**Computed mutations in a minibinder against a DnaB-like helicase N-terminal domain**

The binder covered a helical surface near the C-terminal end of its target, a DnaB-like helicase N-terminal domain-containing protein from Streptomyces. That surface is a greasy strip of leucine, isoleucine and alanine, edged by arginines and a histidine. All structures and outcomes described here came from a structure prediction model; none was measured in a laboratory.

Target sequence: MPHTPDPHDDDGLDRVPAPKPVHYAEQALLGALLLEPARLADTEPLIAHHFDSHTHAALFTAIRTLPPPDPAAHTKDTAWLNAVLDHARPHARGLSASYLHALIQFCPQPKHTAAYARMIRADNARRILRGHAERLASTATDPACPTR
Starting minibinder sequence: MDDRKKKFPKELIEELMKFFEKDEEFVELIKKLRSQSGDGSDDKRLRKLRRFVARKIQSFIDNLPHLDPEELDNLIKIIEFLEELLQ

Here is the predicted structure of the unmutated complex.
């Protein structure tokens, strides 16, 4: 369980929101898939565009695109993990092997992959709805363009 | 058929009721909009509905973290329908 943030870090960015639950769900889902690639079937109908993080979207795309490893070899061979990293890195500046290992180490429960996927999809839908609501509110204050 | 004079669509209200039937402000607005009769008032009523829905959806989204993705997708479709009517 990670420690709470350092209390002294709040003085310059007191308006930084707490990480959204979706942030942790994206990390947990990707960790579960890196550890147990067969869990990809549990994510349907999740697609890369649903992710809030572009880095996480790139990782999910790589995992979906690349042939899955032989389960017997996966625990002993890093070739597939290296391929995932190589596929995602051009689309995710700063992505590192250490980040992938962190995702695996801190993934608490691969059996919850479907629940994580639903959280990611719901957050995407909320982002879309917020955009629509903003557009509706903006046009509500602007009368129709006059036609002559 | 003239698109500028589109009537207030009953199906839009029915779909919105699925989400807001227990919201007293929404119910009162719909009662007022249904009781209004008058030449050329449909555009004003649609604009009032748009303004109310825009405000209410923002509050709704912020306070309902537990809606599942299928419910949210349905609401998106309803809002897209409203946007089409307002073009």
């Amino acid at each position: 369980m990670p420690h709470t943030p350092d209390p002294h870090d709040d003085d310059g960015l007191d308006r930084v929101p707490a990480p959204k639950p979706v942030h942790y769900a994206e990390q947990a889902l990707l960790g579960a898939l890196l550890l147990e690639p067969a869990r990809l079937a549990d994510t349907e109908p999740l697609i890369a565009h649903h992710f809030d993080s572009h880095t996480h979207a790139a990782l999910f795309t790589a995992i979906r695109t690349l042939p899955p490893p032989d389960p017997a070899a996966h625990t002993k061979d890093t070739a597939w993990l290296n391929a995932v990293l190589d596929h995602a890195r051009p689309h995710a500046r700063g992505l590192s092997a250490s980040y992938l290992h962190a995702l695996i180490q801190f993934c608490p429960q691969p059996k919850h992959t479907a629940a994580y996927a639903r959280m990611i999809r719901a957050d995407n839908a909320r982002r879309i709805l917020r955009g629509h609501a903003e557009r509706l509110a903006s046009t509500a204050t602007d009368p129709a363009c006059p036609t002559r | 058929m003239d698109d500028r004079k589109k009537k207030f669509p009953k199906e839009l209200i029915e779909e919105l009721m699925k989400f807001f039937e227990k919201d007293e402000e929404f119910v009162e607005l719909i009662k007022k909009l249904r009781s209004q009769s008058g030449d050329g008032s449909d555009d004003k009523r649609l604009r009032k509905l748009r303004r109310f829905v825009a405000r209410k959806i923002q509050s709704f989204i912020d306070n309902l973290p537990h809606l599942d993705p299928e419910e949210l997708d349905n609401l998106i479709k309803i809002i897209e329908f409203l946007e089409e009517l307002l073009q």

Two binder helices made the interface. On helix 3, R50, R51, A54, I57, Q58 and I61 ran along the target from T139 and A140 to R126. On helix 4, P69 and E70 met the target's R118 and R121, L72, L75 and I76 covered its A125, I128 and L129, and I79, E80 and E83 gathered around its H132. Each mutant below was compared with the incumbent, the best design so far, which at first was the starting design.

The first mutant was A54P/L64V/E83Y, with two changes on helix 3 and one on helix 4. It was much less likely to bind, by the model. P54 still touched the target's L136 and A137, and V64 gained a backbone hydrogen bond to R126. Y83, however, lost the glutamate's salt bridge with R135 and its hydrogen bond to H132. Proline inside a helix is usually disruptive, which may also have contributed. The incumbent stayed.

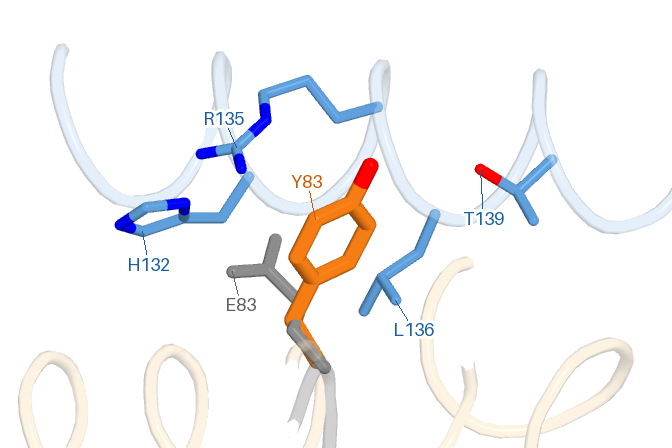
Close-up of E83Y, with the old side chain gray, the new one orange, and target residues H132, R135, L136 and T139 blue. Throughout, dashed lines are the polar contacts of just the one model drawn; a bond that most other predictions lack is treated as absent in the text.

The next mutant, R50H/L82Y, was expected to be a far weaker binder than the unchanged incumbent. On helix 3, R50 had reached the target's L136, T139 and A140 and hydrogen-bonded to the backbone of T139; H50 kept only L136. On helix 4, Y82 made no lasting contact. The shorter histidine probably could not replace the arginine's reach.

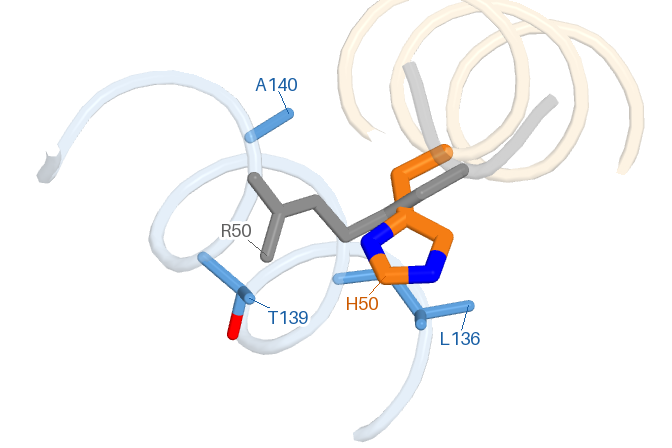
Close-up of R50H, with target residues L136, T139 and A140.

P65G/I79T/E83L followed, and its predicted affinity was about the same, so the incumbent was kept. At the end of helix 3, G65 lost the proline's backbone hydrogen bond to the target's R126. On helix 4, T79 hydrogen-bonded to H132 and also touched L136, while L83 gave up its polar links but lay against H132, R135 and L136. These gains and losses may have offset one another.

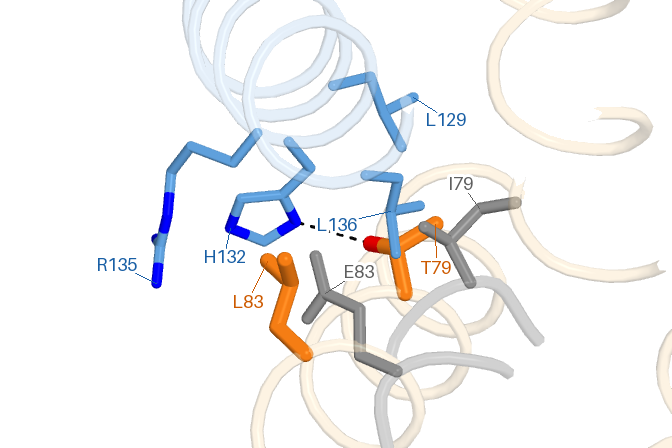
Close-up of E83L and I79T, with target residues L129, H132, R135 and L136.

The mutant R50L/L75I was predicted to have lower affinity, and the incumbent remained. L50 touched the target's L136 but lost T139 and A140, along with the arginine's hydrogen bond. I75, on helix 4, still met L129. Binder residues R47 and R51 gained hydrogen bonds to the target backbone, which evidently did not compensate in the model.

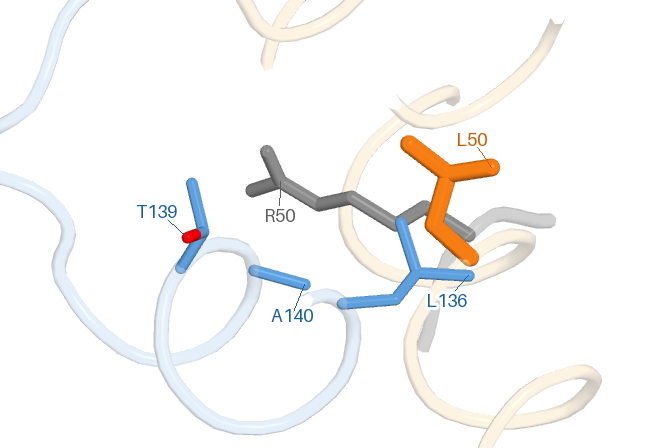
Close-up of R50L, with target residues L136, T139 and A140.

R51V/D62F/I76T was predicted to destabilize the complex strongly, and it was not carried forward. I76 had sat on helix 4 against the target's A125, I128 and L129, and T76 made only slight contact there. V51 likewise almost lost A140, while position 62 touched nothing before or after. A small, polar threonine probably fills this greasy patch poorly.

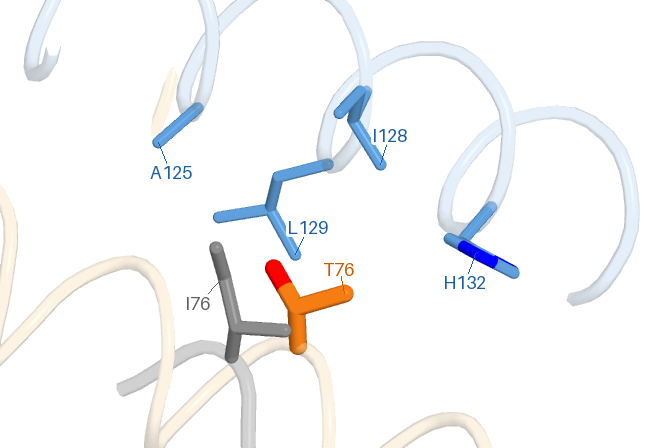
Close-up of I76T, with target residues A125, I128, L129 and H132.

With I61E/L72Y/I79K, the model expected a large reduction in affinity, and the incumbent stood. I61 had lain against the target's R126, L129 and R130, L72 against A122, A125, R126 and L129, and I79 against H132. The mutant was not placed reliably, so its new contacts cannot be read. Charged side chains at two formerly greasy positions are a plausible cause.

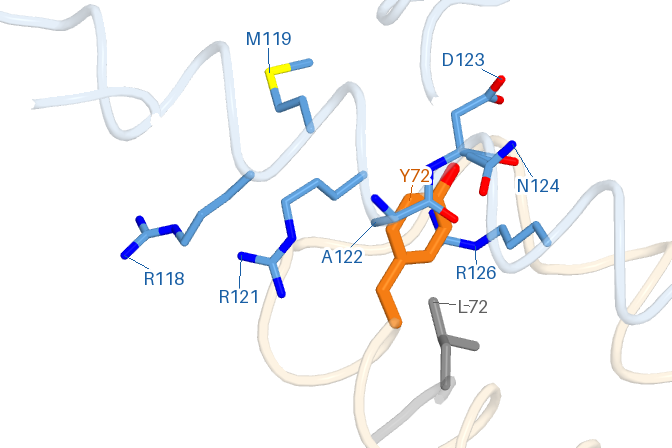
Close-up of L72Y, the mutant laid onto the earlier design's pose, with target residues R118, M119, R121, A122, D123, N124 and R126.

L67I/E70K/I76Q was also much less likely to bind, by the model, leaving the incumbent in place. E70, at the start of helix 4, had formed a salt bridge with the target's R121, and I76 had covered A125, I128 and L129; L67, in the preceding loop, had made only marginal contact. No trustworthy placement emerged. Lysine would be expected to repel R121, and glutamine suits a greasy patch badly.

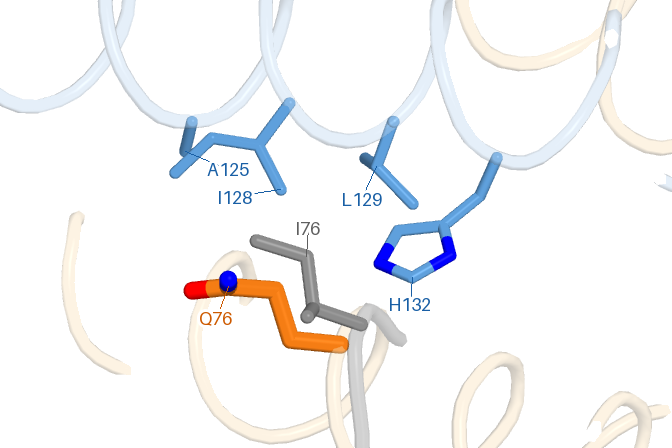
Close-up of I76Q, the mutant laid onto the earlier design's pose, with target residues A125, I128, L129 and H132.

The mutant P69D/E70D/I79V, all on helix 4, was expected to be a far weaker binder, so the incumbent did not change. P69 had rested on the target's R118, R121 and A122, E70 had paired with R121, and I79 had touched H132. The model again gave no dependable placement. Both new aspartates carry the charge that arginines favor, so charge alone does not explain the result.

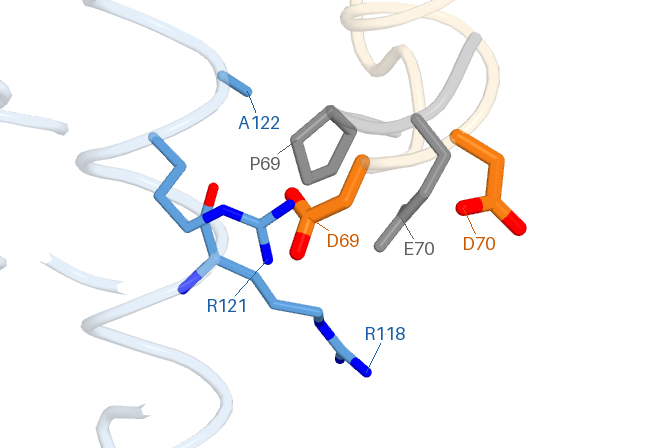
Close-up of P69D and E70D, the mutant laid onto the earlier design's pose, with target residues R118, R121 and A122.

L67M/E80D/E83H was predicted to lower affinity sharply, and the incumbent was retained. E80 had touched the target's H132 from helix 4, while E83 had contacted H132 and L136 and bridged to R135. The placement was too uncertain to show what replaced these contacts. H83 would lack the glutamate's negative charge beside R135, a possible part of the loss.

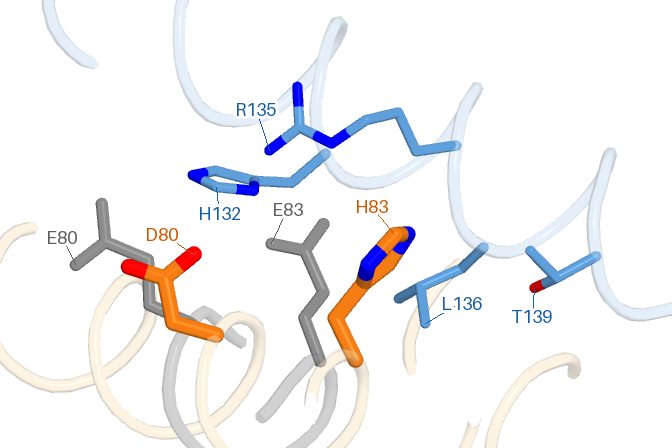
Close-up of E83H and E80D, with target residues H132, R135, L136 and T139.

For Q58E/E80G, predicted affinity decreased and the incumbent was kept. E58, on helix 3, exchanged a contact with the target's A133 for a salt bridge with R130. On helix 4, G80 hardly met H132, and P69 lost A122. Having no side chain, glycine probably gave up more at H132 than the new salt bridge returned.

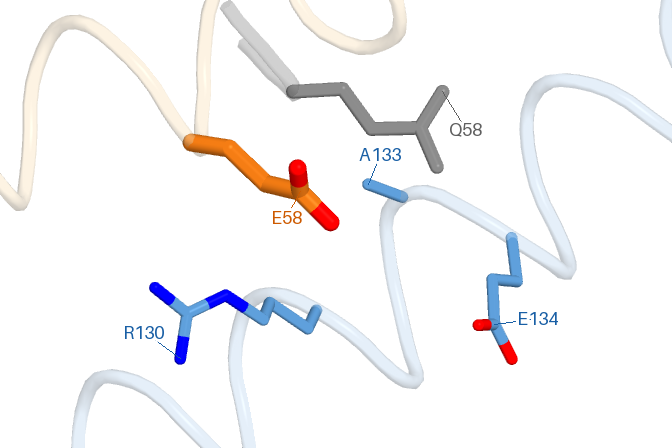
Close-up of Q58E, with target residues R130, A133 and E134.

The helix 4 mutant D73E/I79T/E83L was more likely to bind, by the model, and became the new incumbent. E73 formed a salt bridge with the target's R121, which D73 had scarcely approached. T79 hydrogen-bonded to H132 and touched L136, and L83 again lay along H132, R135 and L136. The longer acid probably reached the arginine better, though the three mutations were not separated.

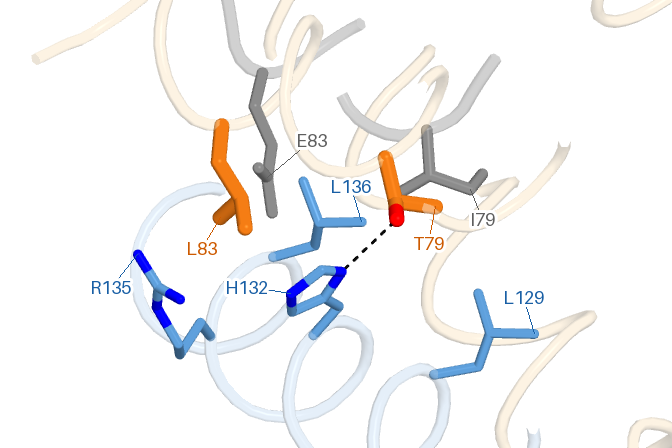
Close-up of E83L and I79T, with target residues L129, H132, R135 and L136.

Against this new incumbent, R50K/Q58M/P69V showed no real change in predicted affinity and was not adopted. K50 kept the contact with the target's L136 and the hydrogen bond to T139, M58 touched R130 as well as A133, and V69 held R121 and A122 but lost R118. The replacements largely preserved the interface, which fits the level result.

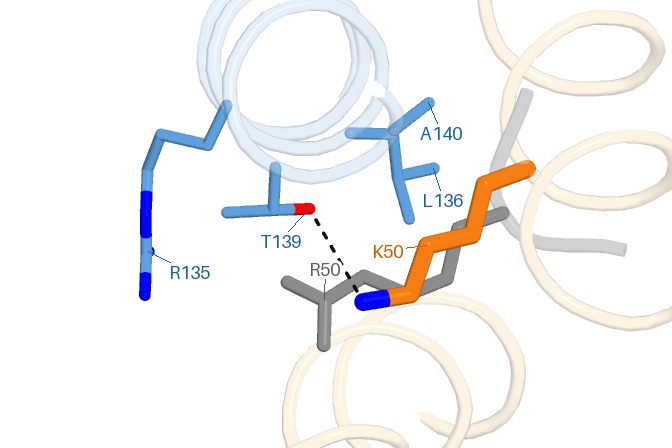
Close-up of R50K, with target residues R135, L136, T139 and A140.

Q58N/L72E was predicted to destabilize the complex severely, and the incumbent stayed. L72 had covered the target's A122, A125 and L129 from helix 4; E72 kept only A125. N58 gained a hydrogen bond to R130, but R50 lost its own to T139, and P69 lost R118 and A122. A charged side chain was probably a poor fit among these nonpolar neighbors.

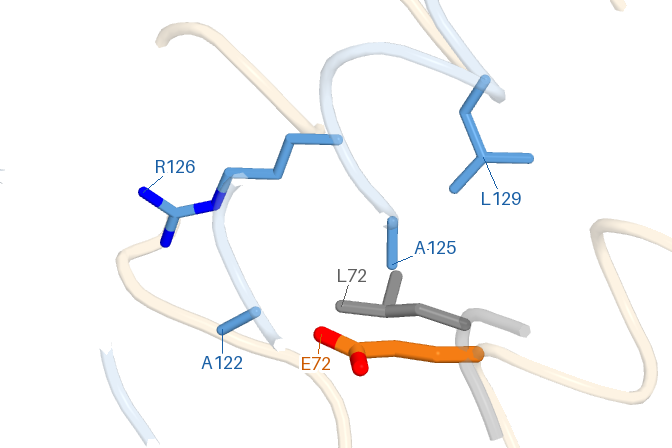
Close-up of L72E, with target residues A122, A125, R126 and L129.

F8Q/R50M was expected to enhance affinity, and it replaced the incumbent. Position 8, in a loop, met no target residue before or after. On helix 3, M50 gave up the arginine's hydrogen bond to T139 but lay against both L136 and T139, and L86 also came to touch T139. A long nonpolar side chain appears to suit this spot, although F8Q may have contributed.

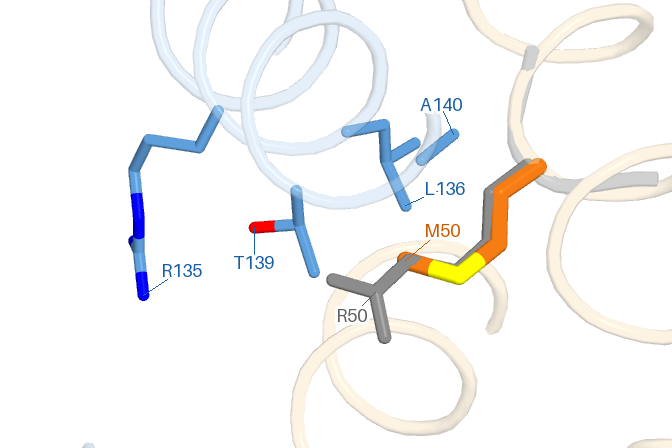
Close-up of R50M, with target residues R135, L136, T139 and A140.

F60V/E80A was then tried on the design carrying M50, and it was expected to be a weaker binder, so it was dropped. Position 60, on helix 3, had no target contact in either version. On helix 4, A80 almost lost H132, which E80 had covered, probably because alanine is too short.

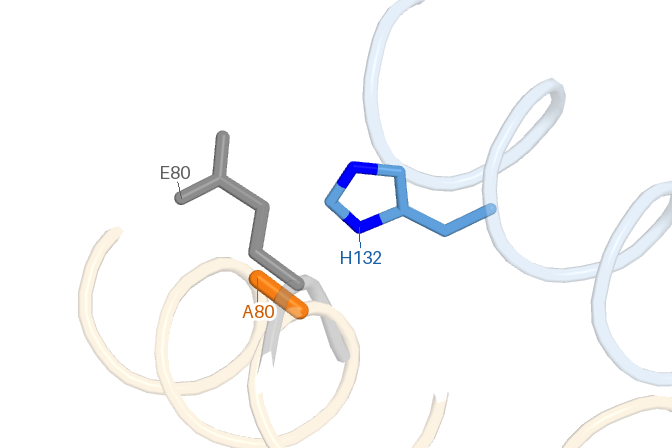
Close-up of E80A, with target residue H132.

The mutant P69S/E70D/E73A, all on helix 4, was less likely to bind, by the model, and the incumbent held. P69 had rested on the target's R118, R121 and A122, E70 had bridged to both arginines, and E73 to R121. None of the three replacements kept a steady contact. The shorter side chains probably left the arginines without partners.

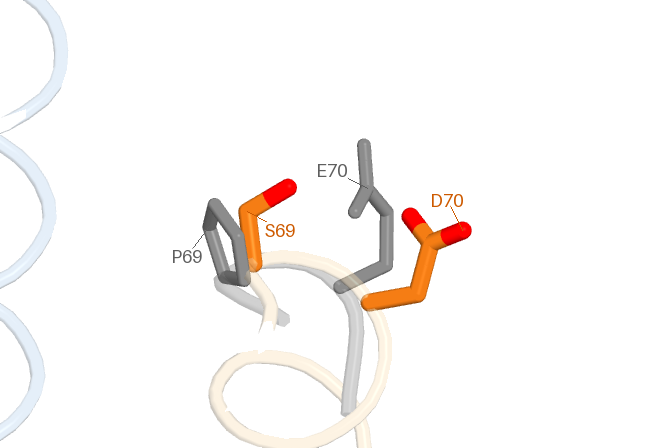
Close-up of P69S and E70D, the old binder laid onto the new pose, with no target residue close enough to be drawn.

R51L/I61V, on helix 3, left predicted affinity essentially level, and the incumbent was kept. L51 lost a hydrogen bond to the backbone of the target's A140 but touched A137 and T141. V61 held R130 and lost R126. R47 gained hydrogen bonds to the backbone of A140 and D142, which may have balanced the losses.

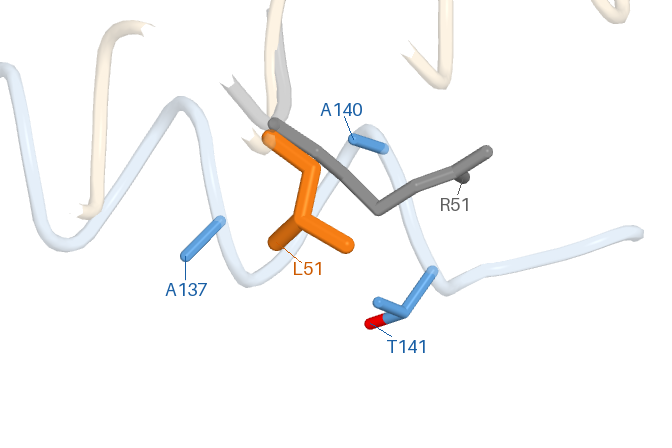
Close-up of R51L, with target residues A137, A140 and T141.

I57S/E73Q was predicted to reduce affinity greatly, and the incumbent remained. S57, on helix 3, kept the target's L129 but lost A133. On helix 4, Q73 lost the salt bridge with R121. A small polar residue in place of isoleucine and the loss of a charge both plausibly hurt, and their shares cannot be told apart.

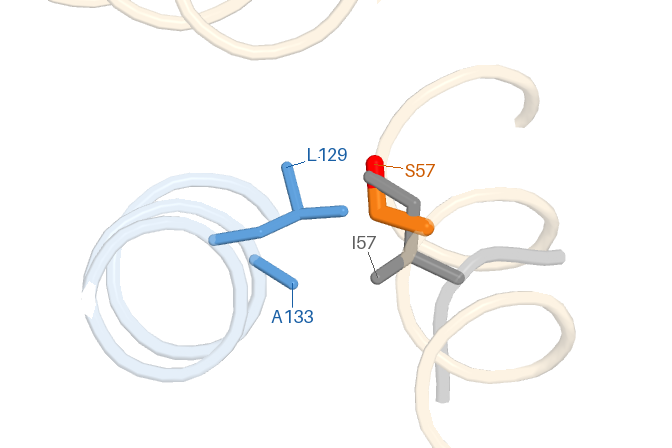
Close-up of I57S, with target residues L129 and A133.

E73P/I76L, on helix 4, was expected to be a much weaker binder and was not carried forward. P73 lost the salt bridge with the target's R121, and E70 lost its bridges to R118 and R121 as well. L76 kept I128 and L129 but not A125. Proline often disturbs a helix, which may explain why the neighboring contacts went too.

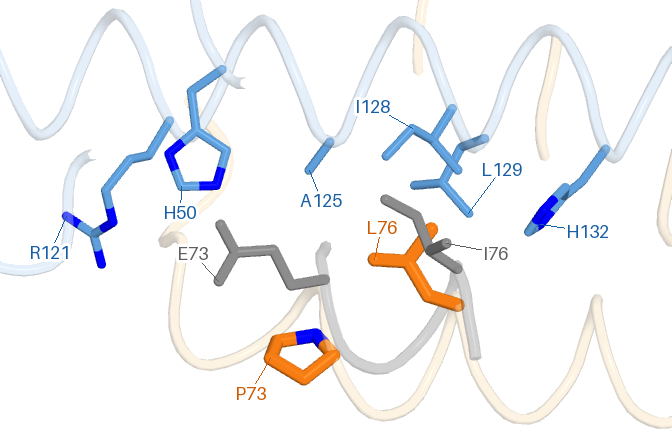
Close-up of I76L and E73P, with target residues H50, R121, A125, I128, L129 and H132.

The overall best design was therefore the F8Q/R50M mutant, which also carried D73E/I79T/E83L. It was predicted to bind better than the starting design.

Final minibinder sequence: MDDRKKKQPKELIEELMKFFEKDEEFVELIKKLRSQSGDGSDDKRLRKLMRFVARKIQSFIDNLPHLDPEELENLIKITEFLLELLQ

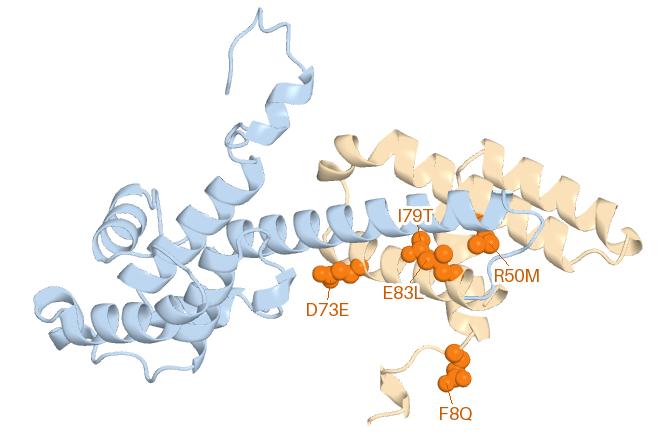
The whole final complex, with the target pale blue, the binder pale orange, and the side chains that differ from the start shown as orange spheres.

The predictions favor a binder that keeps its greasy core against the target's A122, A125, I128, L129 and A133. Binder positions 57, 72 and 76 carried that core, and every mutant that altered one of them fell far behind, though always alongside other mutations. Position 61 tolerated valine but not, in its combination, glutamate. At the arginine edge, the target's R118 and R121 appear to want glutamate at positions 70 and 73; aspartate, alanine, glutamine, lysine or proline there came only with losses. Position 69 seemed to accept valine in place of proline, but not serine or aspartate. Around H132, the predictions favor glutamate at 80, threonine at 79 and leucine at 83. At position 50, methionine did best, lysine matched arginine, and leucine and histidine accompanied losses. Things to avoid are polar or charged residues in the core, shortened acids beside the arginines, and proline within the helices. Because mutations were nearly always made together, these remain leanings, not separate measurements of each position.